Computed variants of an antibody Fv against a bacterial Lrp/AsnC family regulator

The target was a transcriptional regulator of the Lrp/AsnC family from bacteria; the sequence used may be a single domain of it. The binder was an antibody Fv, a heavy and a light variable domain. All structures here were predicted, and each outcome reflects how a structure prediction model scored the variant's interface; nothing was measured in a laboratory. Residues are numbered sequentially along each chain as shown.

Target sequence: MAISAYIFVECIQGKALEVNRKLAQIEGVKQSHVVTGPIDVIAFVDAADINLLGKFVVEKIQSIGGVLRTSTNIVTQ

Starting design: VH: EVQLVESGGGLVKPGGSLKLSCAASGFTISKYFMSWVRQTPEKRLEWVAMIYAGEDDTYYPDSVKGRFTISRDNAKNTLYLQMSSLRSEDTAMYYCARESGTPQLSYWGQGTLVTVSA VL: DIQMTQSPASQSASLGESVTITCLASQTIYHSLAWYQQKPGKSPQLLIYAADKLADGVPSRFSGSGSGTKFSFKISSLQAEDFVSYYCQQDLFDERTFGGGTKLEIK

Predicted complex (target, then binder):
């Protein structure tokens, strides 16, 4: 059973668009959008399980230059 | 399997022009940030051009801005580097490289040698 | 423009020893630093990304550490194939800069 999550991404000022474009390269990222408010980018991601979510999706998002923090919000319904 | 094969290097005189090609296979070139990186005879690595995933936005360091143009032909799955006003300091091995889903360059070609000499 | 100062430019060591290579950034690059290995006649290969994360298939004797402006790369228990060149690279934004390289030579 696959796991889906919304990843909330905070970015260095002025870098949300660049970060959002790089997110599209990551396997597992289905959608991502630059948004208004205190969170800069929201990504919708899939993984086969929680360990693969962390290792192959979240860590890759966190490695993008300009990403300050991420928050993983796993879909429960 | 991801493969990148550069071609088009050679000997050129200062002030001349040269167009490099990088044939890509195993992935769709438009989906990834692609770069050209050169290695000088002194073994220094210098990034010289980038083209964005999805769009044709480009970025260059000051050392080559205005002289080098990166482009791609999505139908041929091929990346190009058009070099003009070449100088002796542009002598280098030129590598084509792709990001791996993160900003790091995980896939590199074997390189093509450009020599700028009178 | 972010300058990367890599040291030492060359280093001698014996099999089984450990070595540490350092890169300094001219301004904070947070954790956005990669380490590459380059064997003679070959293109560079990624070893470490995001300062301390091993790329797939890289042996655990390689490690990275640091954040901000100072970064270290360590090889534990040197093997014969490790006596090649190493480069750091900052990848914080679109501008990408490499360190000057370190050639590791067998004593």
């Amino acid at each position: 059973m696959a796991i889906s999550a919304y990843i909330f991404v905070e970015c260095i000022q002025g870098k949300a668009l660049e970060v959002n474009r790089k997110l599209a390269q990551i396997e597992g990222v289905k959608q991502s959008h630059v948004v208004t408010g205190p969170i800069d980018v929201i990504a919708f991601v899939d993984a086969a399980d929680i360990n693969l979510l962390g290792k192959f999706v979240v860590e890759k998002i966190q490695s993008i230059g300009g990403v300050l923090r991420t928050s993983t919000n796993i879909v429960t319904q | 399997e991801v493969q990148l094969v550069e071609s088009g290097g050679g000997l050129v005189k200062p002030g001349g022009s040269l167009k490099l090609s990088c044939a890509a296979s195993g992935f769709t070139i438009s989906k990834y940030f692609m770069s050209w990186v050169r290695q000088t005879p002194e073994k220094r690595l210098e990034w010289v051009a980038m083209i964005y995933a999805g769009e044709d936005d480009t970025y260059y360091p000051d050392s080559v801005k205005g002289r080098f143009t990166i482009s791609r032909d999505n139908a041929k799955n091929t990346l190009y580097l058009q070099m003009s006003s070449l100088r002796s300091e542009d002598t280098a091995m030129y590598y084509c490289a792709r990001e791996s889903g993160t900003p790091q360059l995980s896939y590199w070609g074997q390189g093509t040698l450009v020599t700028v000499s009178a | 423009d972010i300058q990367m100062t890599q040291s030492p430019a060359s280093q001698s060591a014996s099999l089984g020893e450990s070595v540490t290579i350092t890169c300094l950034a001219s301004q904070t690059i947070y954790h956005s630093l990669a380490w590459y290995q380059q064997k003679p006649g070959k293109s560079p290969q990624l070893l470490i990304y995001a300062a301390d994360k091993l790329a797939d298939g890289v042996p655990s004797r390689f490690s990275g550490s640091g954040s901000g402006t100072k970064f270290s790369f360590k090889i534990s228990s040197l093997q014969a194939e490790d006596f090649v060149s190493y480069y750091c690279q900052q990848d914080l934004f679109d501008e990408r800069t490499f360190g000057g390289g370190t050639k590791l030579e067998i004593k």

The site was rich in positive charge. K15, E18, R21, K22 and Q25 lay on helical parts of the target, as did E59, K60, Q62 and S63, while I12, I26, L68 and the I64 to V67 stretch added loop and strand surface, much of it greasy or small. In the starting design, heavy F33 (CDR-H1) lay against target R21, K22 and Q25, heavy Y52 (CDR-H2) covered R21, and heavy D57 and E99 formed salt bridges with R21 and K22. Light Y30 (CDR-L1) rested on I12 and L68, and light Y49 and A50 on S63. Each variant below was built on the working design, meaning the best-scoring design up to that point.

1. Variant 1 carried the mutations heavy F33L, E55R and T102Q. It was far inferior by the score, and the starting design remained the working design. F33 had covered R21, K22 and Q25, E55 (CDR-H2) had grazed R21, and T102 (CDR-H3) had touched K60. No reliable placement was predicted for the variant, so its new contacts are unknown. E55R probably hurt by bringing a positive charge towards R21.

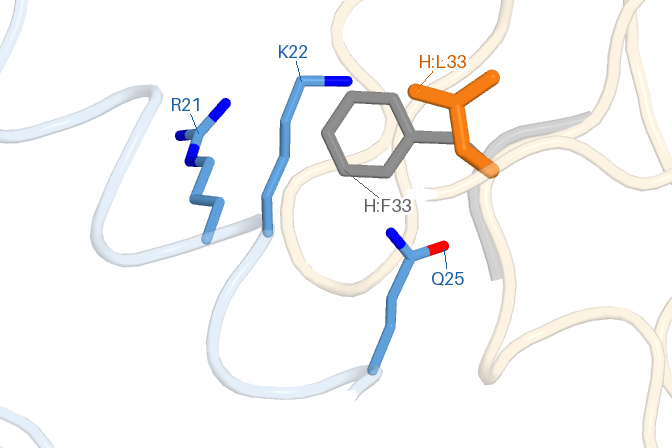
Heavy F33L laid onto the earlier design's pose, with target R21, K22 and Q25; the old side chain is gray, the new one orange and the target's residues blue. Each close-up shows one of several predicted models, with close polar atoms joined by dashes; only those that persist from model to model count as bonds in the text.

2. Variant 2 combined heavy G101A with light D91T and R96E. It came out behind in the prediction, and the working design was kept. G101 (CDR-H3) had made slight contact with target Q25 and I26, light D91 (CDR-L3) with G65, and light R96 (CDR-L3) had sat near the like-charged K22. An acid at 96 might have been expected to suit K22, but the model gave no dependable pose, and the old contacts do not explain the loss.

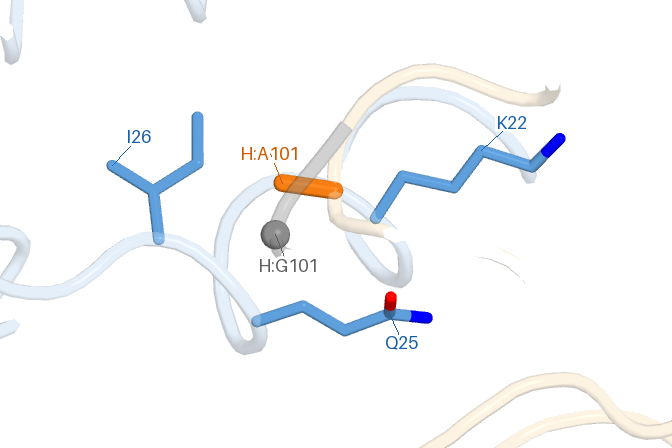
Heavy G101A, with target K22, Q25 and I26.

3. Variant 3 brought together heavy T102A and P103E and light S32A. Its modelled interaction was stronger, and it became the working design. A102 now touched S63 and I64 as well as K60, whereas E103 lost the proline's contact with S63 and I64 and only skimmed K60. Light A32 (CDR-L1) still grazed G65, as the serine had. The whole pose shifted: F33 moved off Q25 and onto E18, and the backbones of heavy K31 and A53 gained hydrogen bonds to Q25 and R21. The smaller alanine may have allowed a closer fit, though the three mutations were not separated.

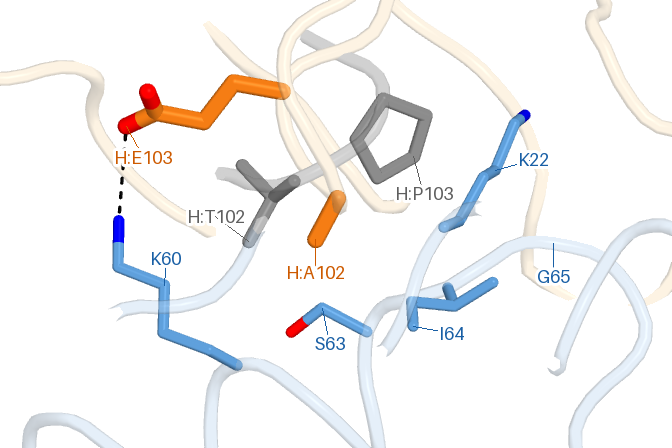
Heavy T102A and P103E, with target K22, K60, S63, I64 and G65.

4. Variant 4 comprised heavy F33D and light H31K and F93E. Computed binding was about unchanged, and the working design stayed as it was. D33 exchanged the ring's contacts with E18, R21 and K22 for a salt bridge with R21 and a hydrogen bond to Q25, and light E93 (CDR-L3) formed a salt bridge with K15. Against that, light H31 (CDR-L1) had hydrogen-bonded to the target backbone at Q62, S63 and I64, and K31 held no steady contact. The new charge pairs may have been offset by this loss.

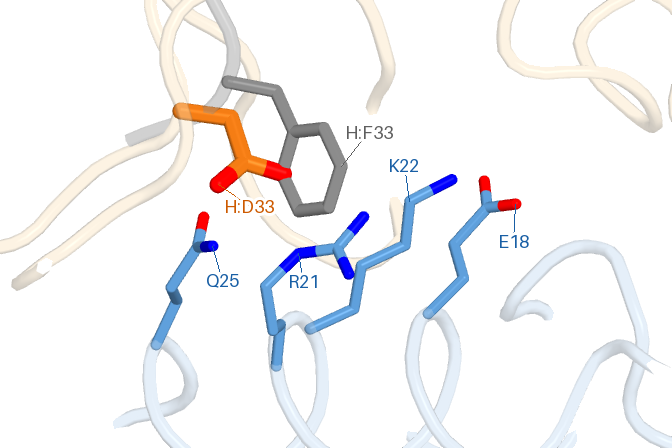
Heavy F33D, with target E18, R21, K22 and Q25.

5. Variant 5 introduced heavy Y52W together with light Y30F and Y49W. Predicted binding was greatly reduced, and the working design was retained. Y52 had lain against R21, light Y30 against I12 and L68, and light Y49, a framework residue, against S63 with a hydrogen bond to K60. The variant's pose could not be trusted. Tryptophan is bulkier than tyrosine, so crowding at 52 or 49 is a possible cause.

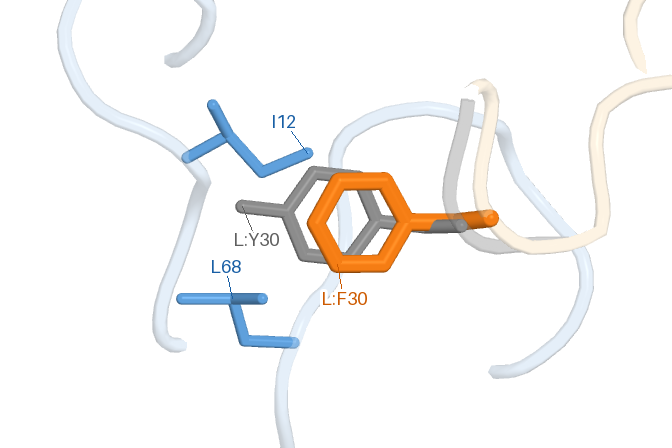
Light Y30F, with target I12 and L68.

6. Variant 6 joined heavy A102P to light Y30I and A50W. The modelled interaction was much weaker, and the working design was unchanged. A102 had rested on K60, S63 and I64, light Y30 on I12 and L68, and light A50 (CDR-L2) on S63. What replaced those contacts could not be read from the model. The large tryptophan was perhaps too big for the place where alanine had met the small S63.

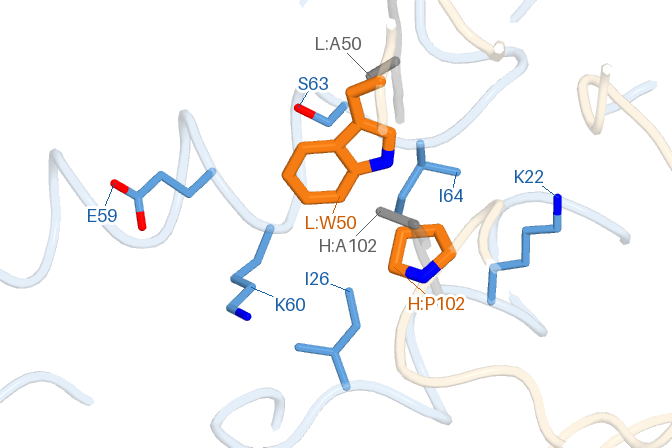
Heavy A102P and light A50W, with target K22, I26, E59, K60, S63 and I64.

7. Variant 7 held three heavy-chain mutations, E55G, S100D and G101A. It was superior by the score and became the working design. A101 kept the backbone hydrogen bond to Q25 and added side-chain contact with K22, Q25, I26 and I64. G55 gave up most of E55's contact with R21, D100 (CDR-H3) grazed Q25 just as S100 had, and Y52 spread onto L17 and E18. The added methyl at 101 plausibly helped fill the surface near I26 and I64, although G101A had also been part of the losing variant 2, in a different background.

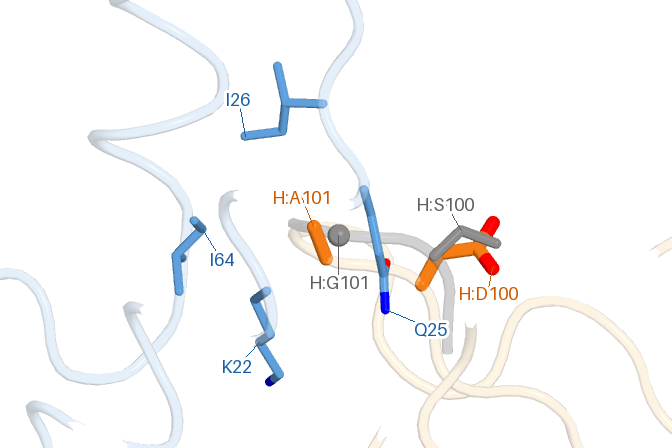
Heavy G101A and S100D, with target K22, Q25, I26 and I64.

8. Variant 8 paired heavy Y32S and D57P with light Y30F and A50S. It fell far behind in the prediction, leaving the working design in place. Y32 (CDR-H1) had covered Q25, D57 (CDR-H2) had formed a salt bridge with R21, and light Y30 and A50 had kept their contacts with I12, L68 and S63. The model offered no firm pose. Proline at 57 has no charge to pair with R21, which probably contributed.

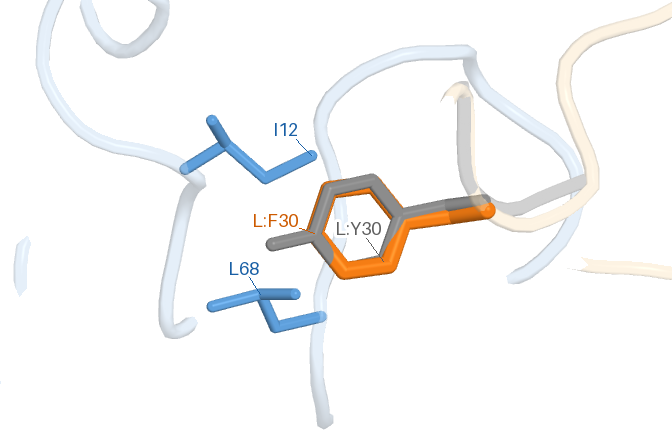
Light Y30F laid onto the earlier design's pose, with target I12 and L68.

9. Variant 9 contained heavy Y32E, A101K and E103Y. Computed binding went down sharply, and the working design was not replaced. Before the change, Y32 had touched Q25, A101 had nestled among K22, Q25, I26 and I64, and E103 had come to form a salt bridge with K60. The variant's contacts were left unresolved. A101K probably placed one positive charge close to another, K22, while E103Y removed the partner of K60.

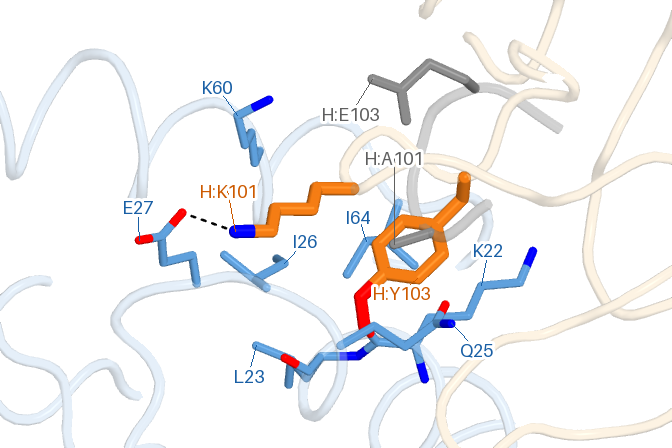
Heavy E103Y and A101K, with target K22, L23, Q25, I26, E27, K60 and I64.

10. Variant 10 merged heavy D100G with light A50K, K53R and F93I. It was far inferior by the score, and the working design stood. D100 had grazed Q25, light A50 had rested on S63, light K53 (CDR-L2) on E59, and light F93 had lightly touched K15. No settled pose emerged. A long, charged lysine in place of the small alanine at 50 may have been poorly tolerated; K53R kept its charge and is harder to fault.

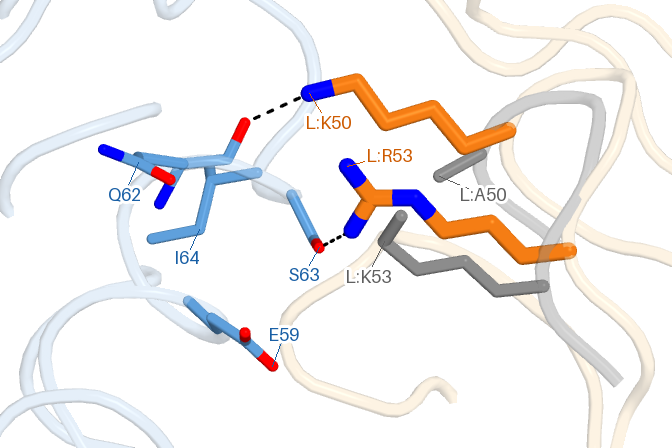
Light A50K and K53R, with target E59, Q62, S63 and I64.

11. Variant 11 featured heavy Y52K and light Y30K and H31Q. The predicted interaction weakened greatly, and the working design was kept. Y52 had covered L17, E18 and R21, light Y30 had sat on I12 and L68, and light H31 had hydrogen-bonded to the backbone of Q62 and I64. The new arrangement was too uncertain to interpret. Y52K set a positive charge near R21, and Y30K a charge against greasy residues, both likely penalties.

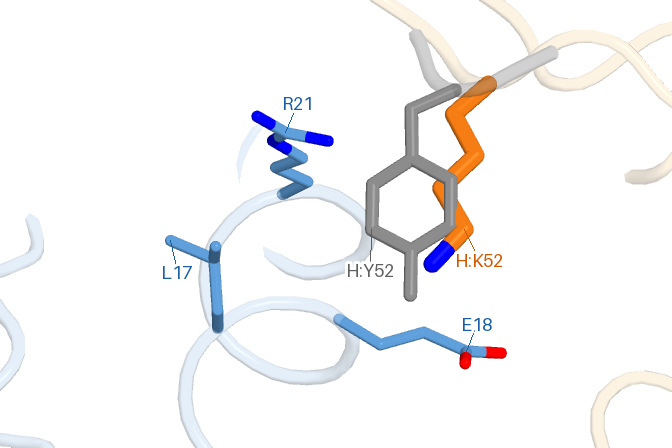
Heavy Y52K, with target L17, E18 and R21.

12. Variant 12 consisted of heavy D57E and light H31K and R96K. Predicted binding was reduced, and the working design did not change. E57 preserved the salt bridge with R21. Light K31, however, made no steady contact where H31 had hydrogen-bonded, and K96 lost R96's salt bridge with E18 while staying near the like-charged K22. These light-chain losses offer the likeliest explanation, though the salt bridge from heavy E103 to K60 also vanished.

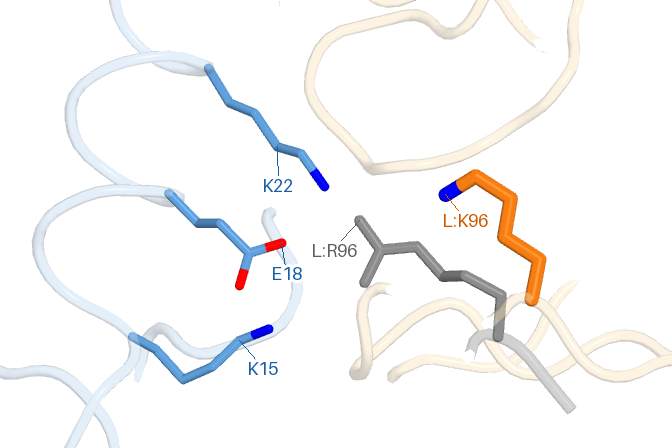
Light R96K, with target K15, E18 and K22.

13. Variant 13 united heavy Y32S, Y52H and E99L. It trailed the working design by a wide margin in the prediction, so nothing was carried forward. Y32 had touched Q25, Y52 had covered L17, E18 and R21, and E99 (CDR-H3) had formed a salt bridge with K22 despite lying near the like-charged E18. No pose was clear enough to show the replacements. Leucine cannot pair with K22, a probable part of the loss.

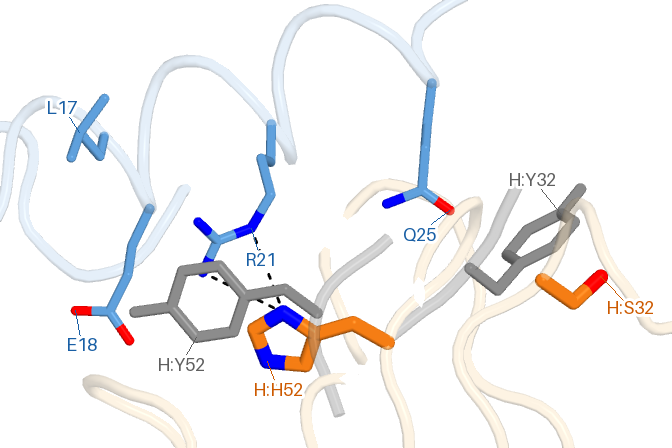
Heavy Y52H and Y32S, with target L17, E18, R21 and Q25.

14. Variant 14 included heavy F33D and S106D and light F93E. It came out ahead in the prediction and became the working design. D33 formed a salt bridge with R21 and light E93 one with K15, replacing the phenylalanines' looser contacts. D106 (CDR-H3), like S106, had no steady contact. Y32 came off Q25, and Y52 off L17 and E18. Acids facing basic residues probably outweighed those losses; the same pair had only broken even in variant 4, beside H31K and in an earlier background.

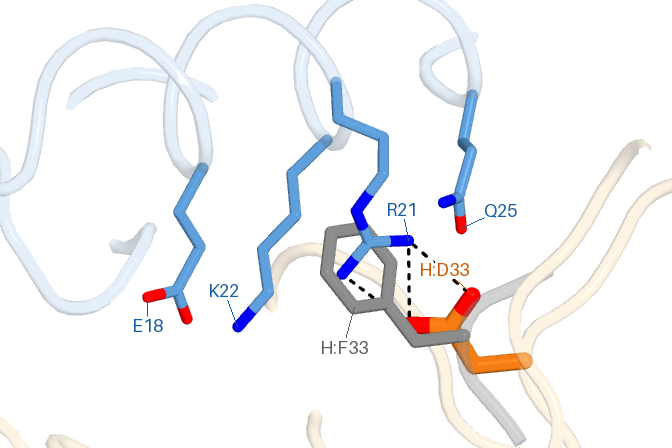
Heavy F33D, with target E18, R21, K22 and Q25.

15. Variant 15 put heavy Y52M alongside light Y30F and Y49L. Its computed binding was far lower, and the working design remained. Here the pose was readable: M52 still lay against R21, and F30 still covered I12 and L68, but L49 merely brushed S63. D33 and E99 gained salt bridges with K22, while E103 lost its own with K60. The contacts account for only part of so large a drop.

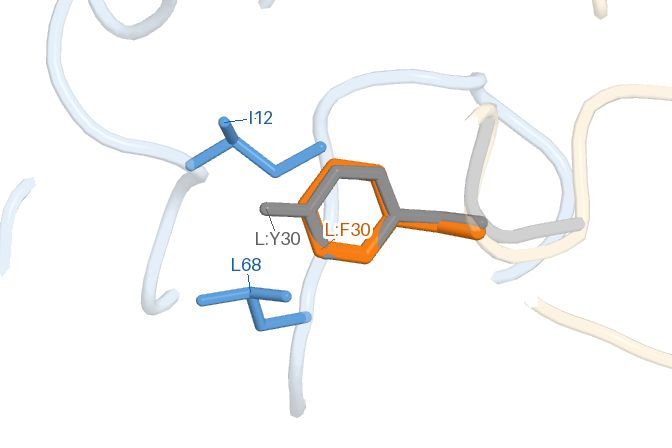
Light Y30F, with target I12 and L68.

16. Variant 16 mixed heavy G54E and Q104G with light K53N and D94I. The modelled interaction became stronger, and this variant became the working design. Neither heavy position had a steady target contact before or after. Light N53 touched E59 and S63 only slightly, a weaker hold on E59 than K53 had. Light I94 (CDR-L3) removed an acid from beside E18, and Y52 gained a hydrogen bond to E18. Relief of that like-charge clash is a reasonable, unproven explanation.

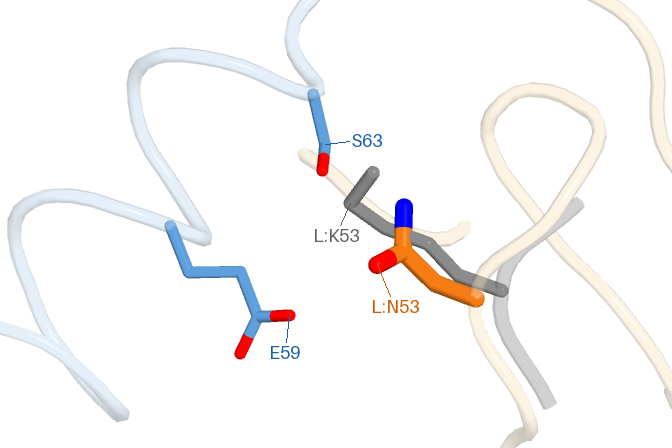
Light K53N, with target E59 and S63.

Variant 16 was the overall best, scoring far above the starting design, with a confidently predicted interface.

Final design: VH: EVQLVESGGGLVKPGGSLKLSCAASGFTISKYDMSWVRQTPEKRLEWVAMIYAEGDDTYYPDSVKGRFTISRDNAKNTLYLQMSSLRSEDTAMYYCAREDAAEGLDYWGQGTLVTVSA VL: DIQMTQSPASQSASLGESVTITCLASQTIYHALAWYQQKPGKSPQLLIYAADNLADGVPSRFSGSGSGTKFSFKISSLQAEDFVSYYCQQDLEIERTFGGGTKLEIK

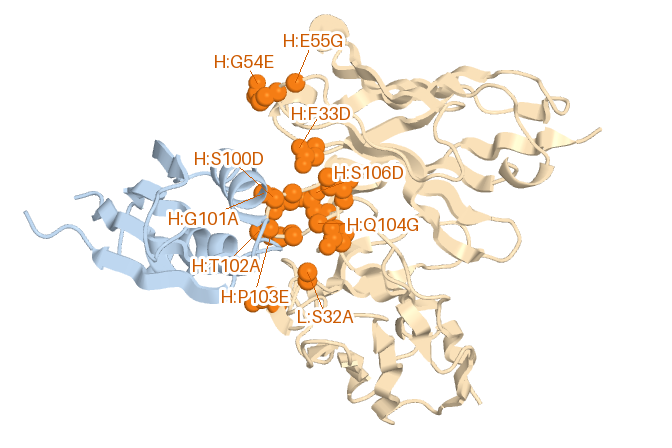
The whole final complex, target pale blue and binder pale orange, with side chains that differ from the start as orange spheres.

Taken together, the predictions favored acids placed against this target's basic residues: heavy D33 towards R21, heavy E103 towards K60 and light E93 towards K15. They favored small side chains at heavy 101 and 102, where alanine met K22, Q25 and K60. They also favored keeping the tyrosines at heavy 52 and light 30 and 49, since every variant that replaced one lost, although always with other mutations present; light Y30F even kept its contacts in variant 15. Light H31 seemed worth keeping for its hydrogen bonds to the target backbone, as did light A50 beside S63, where even serine appeared in a losing set. Light R96 remained best left alone despite its nearness to K22, and heavy D57 likewise. The main things to avoid were added positive charge near R21 or K22, and acids crowding E18. Because mutations were always grouped, these are predicted tendencies, not proven rules for single residues.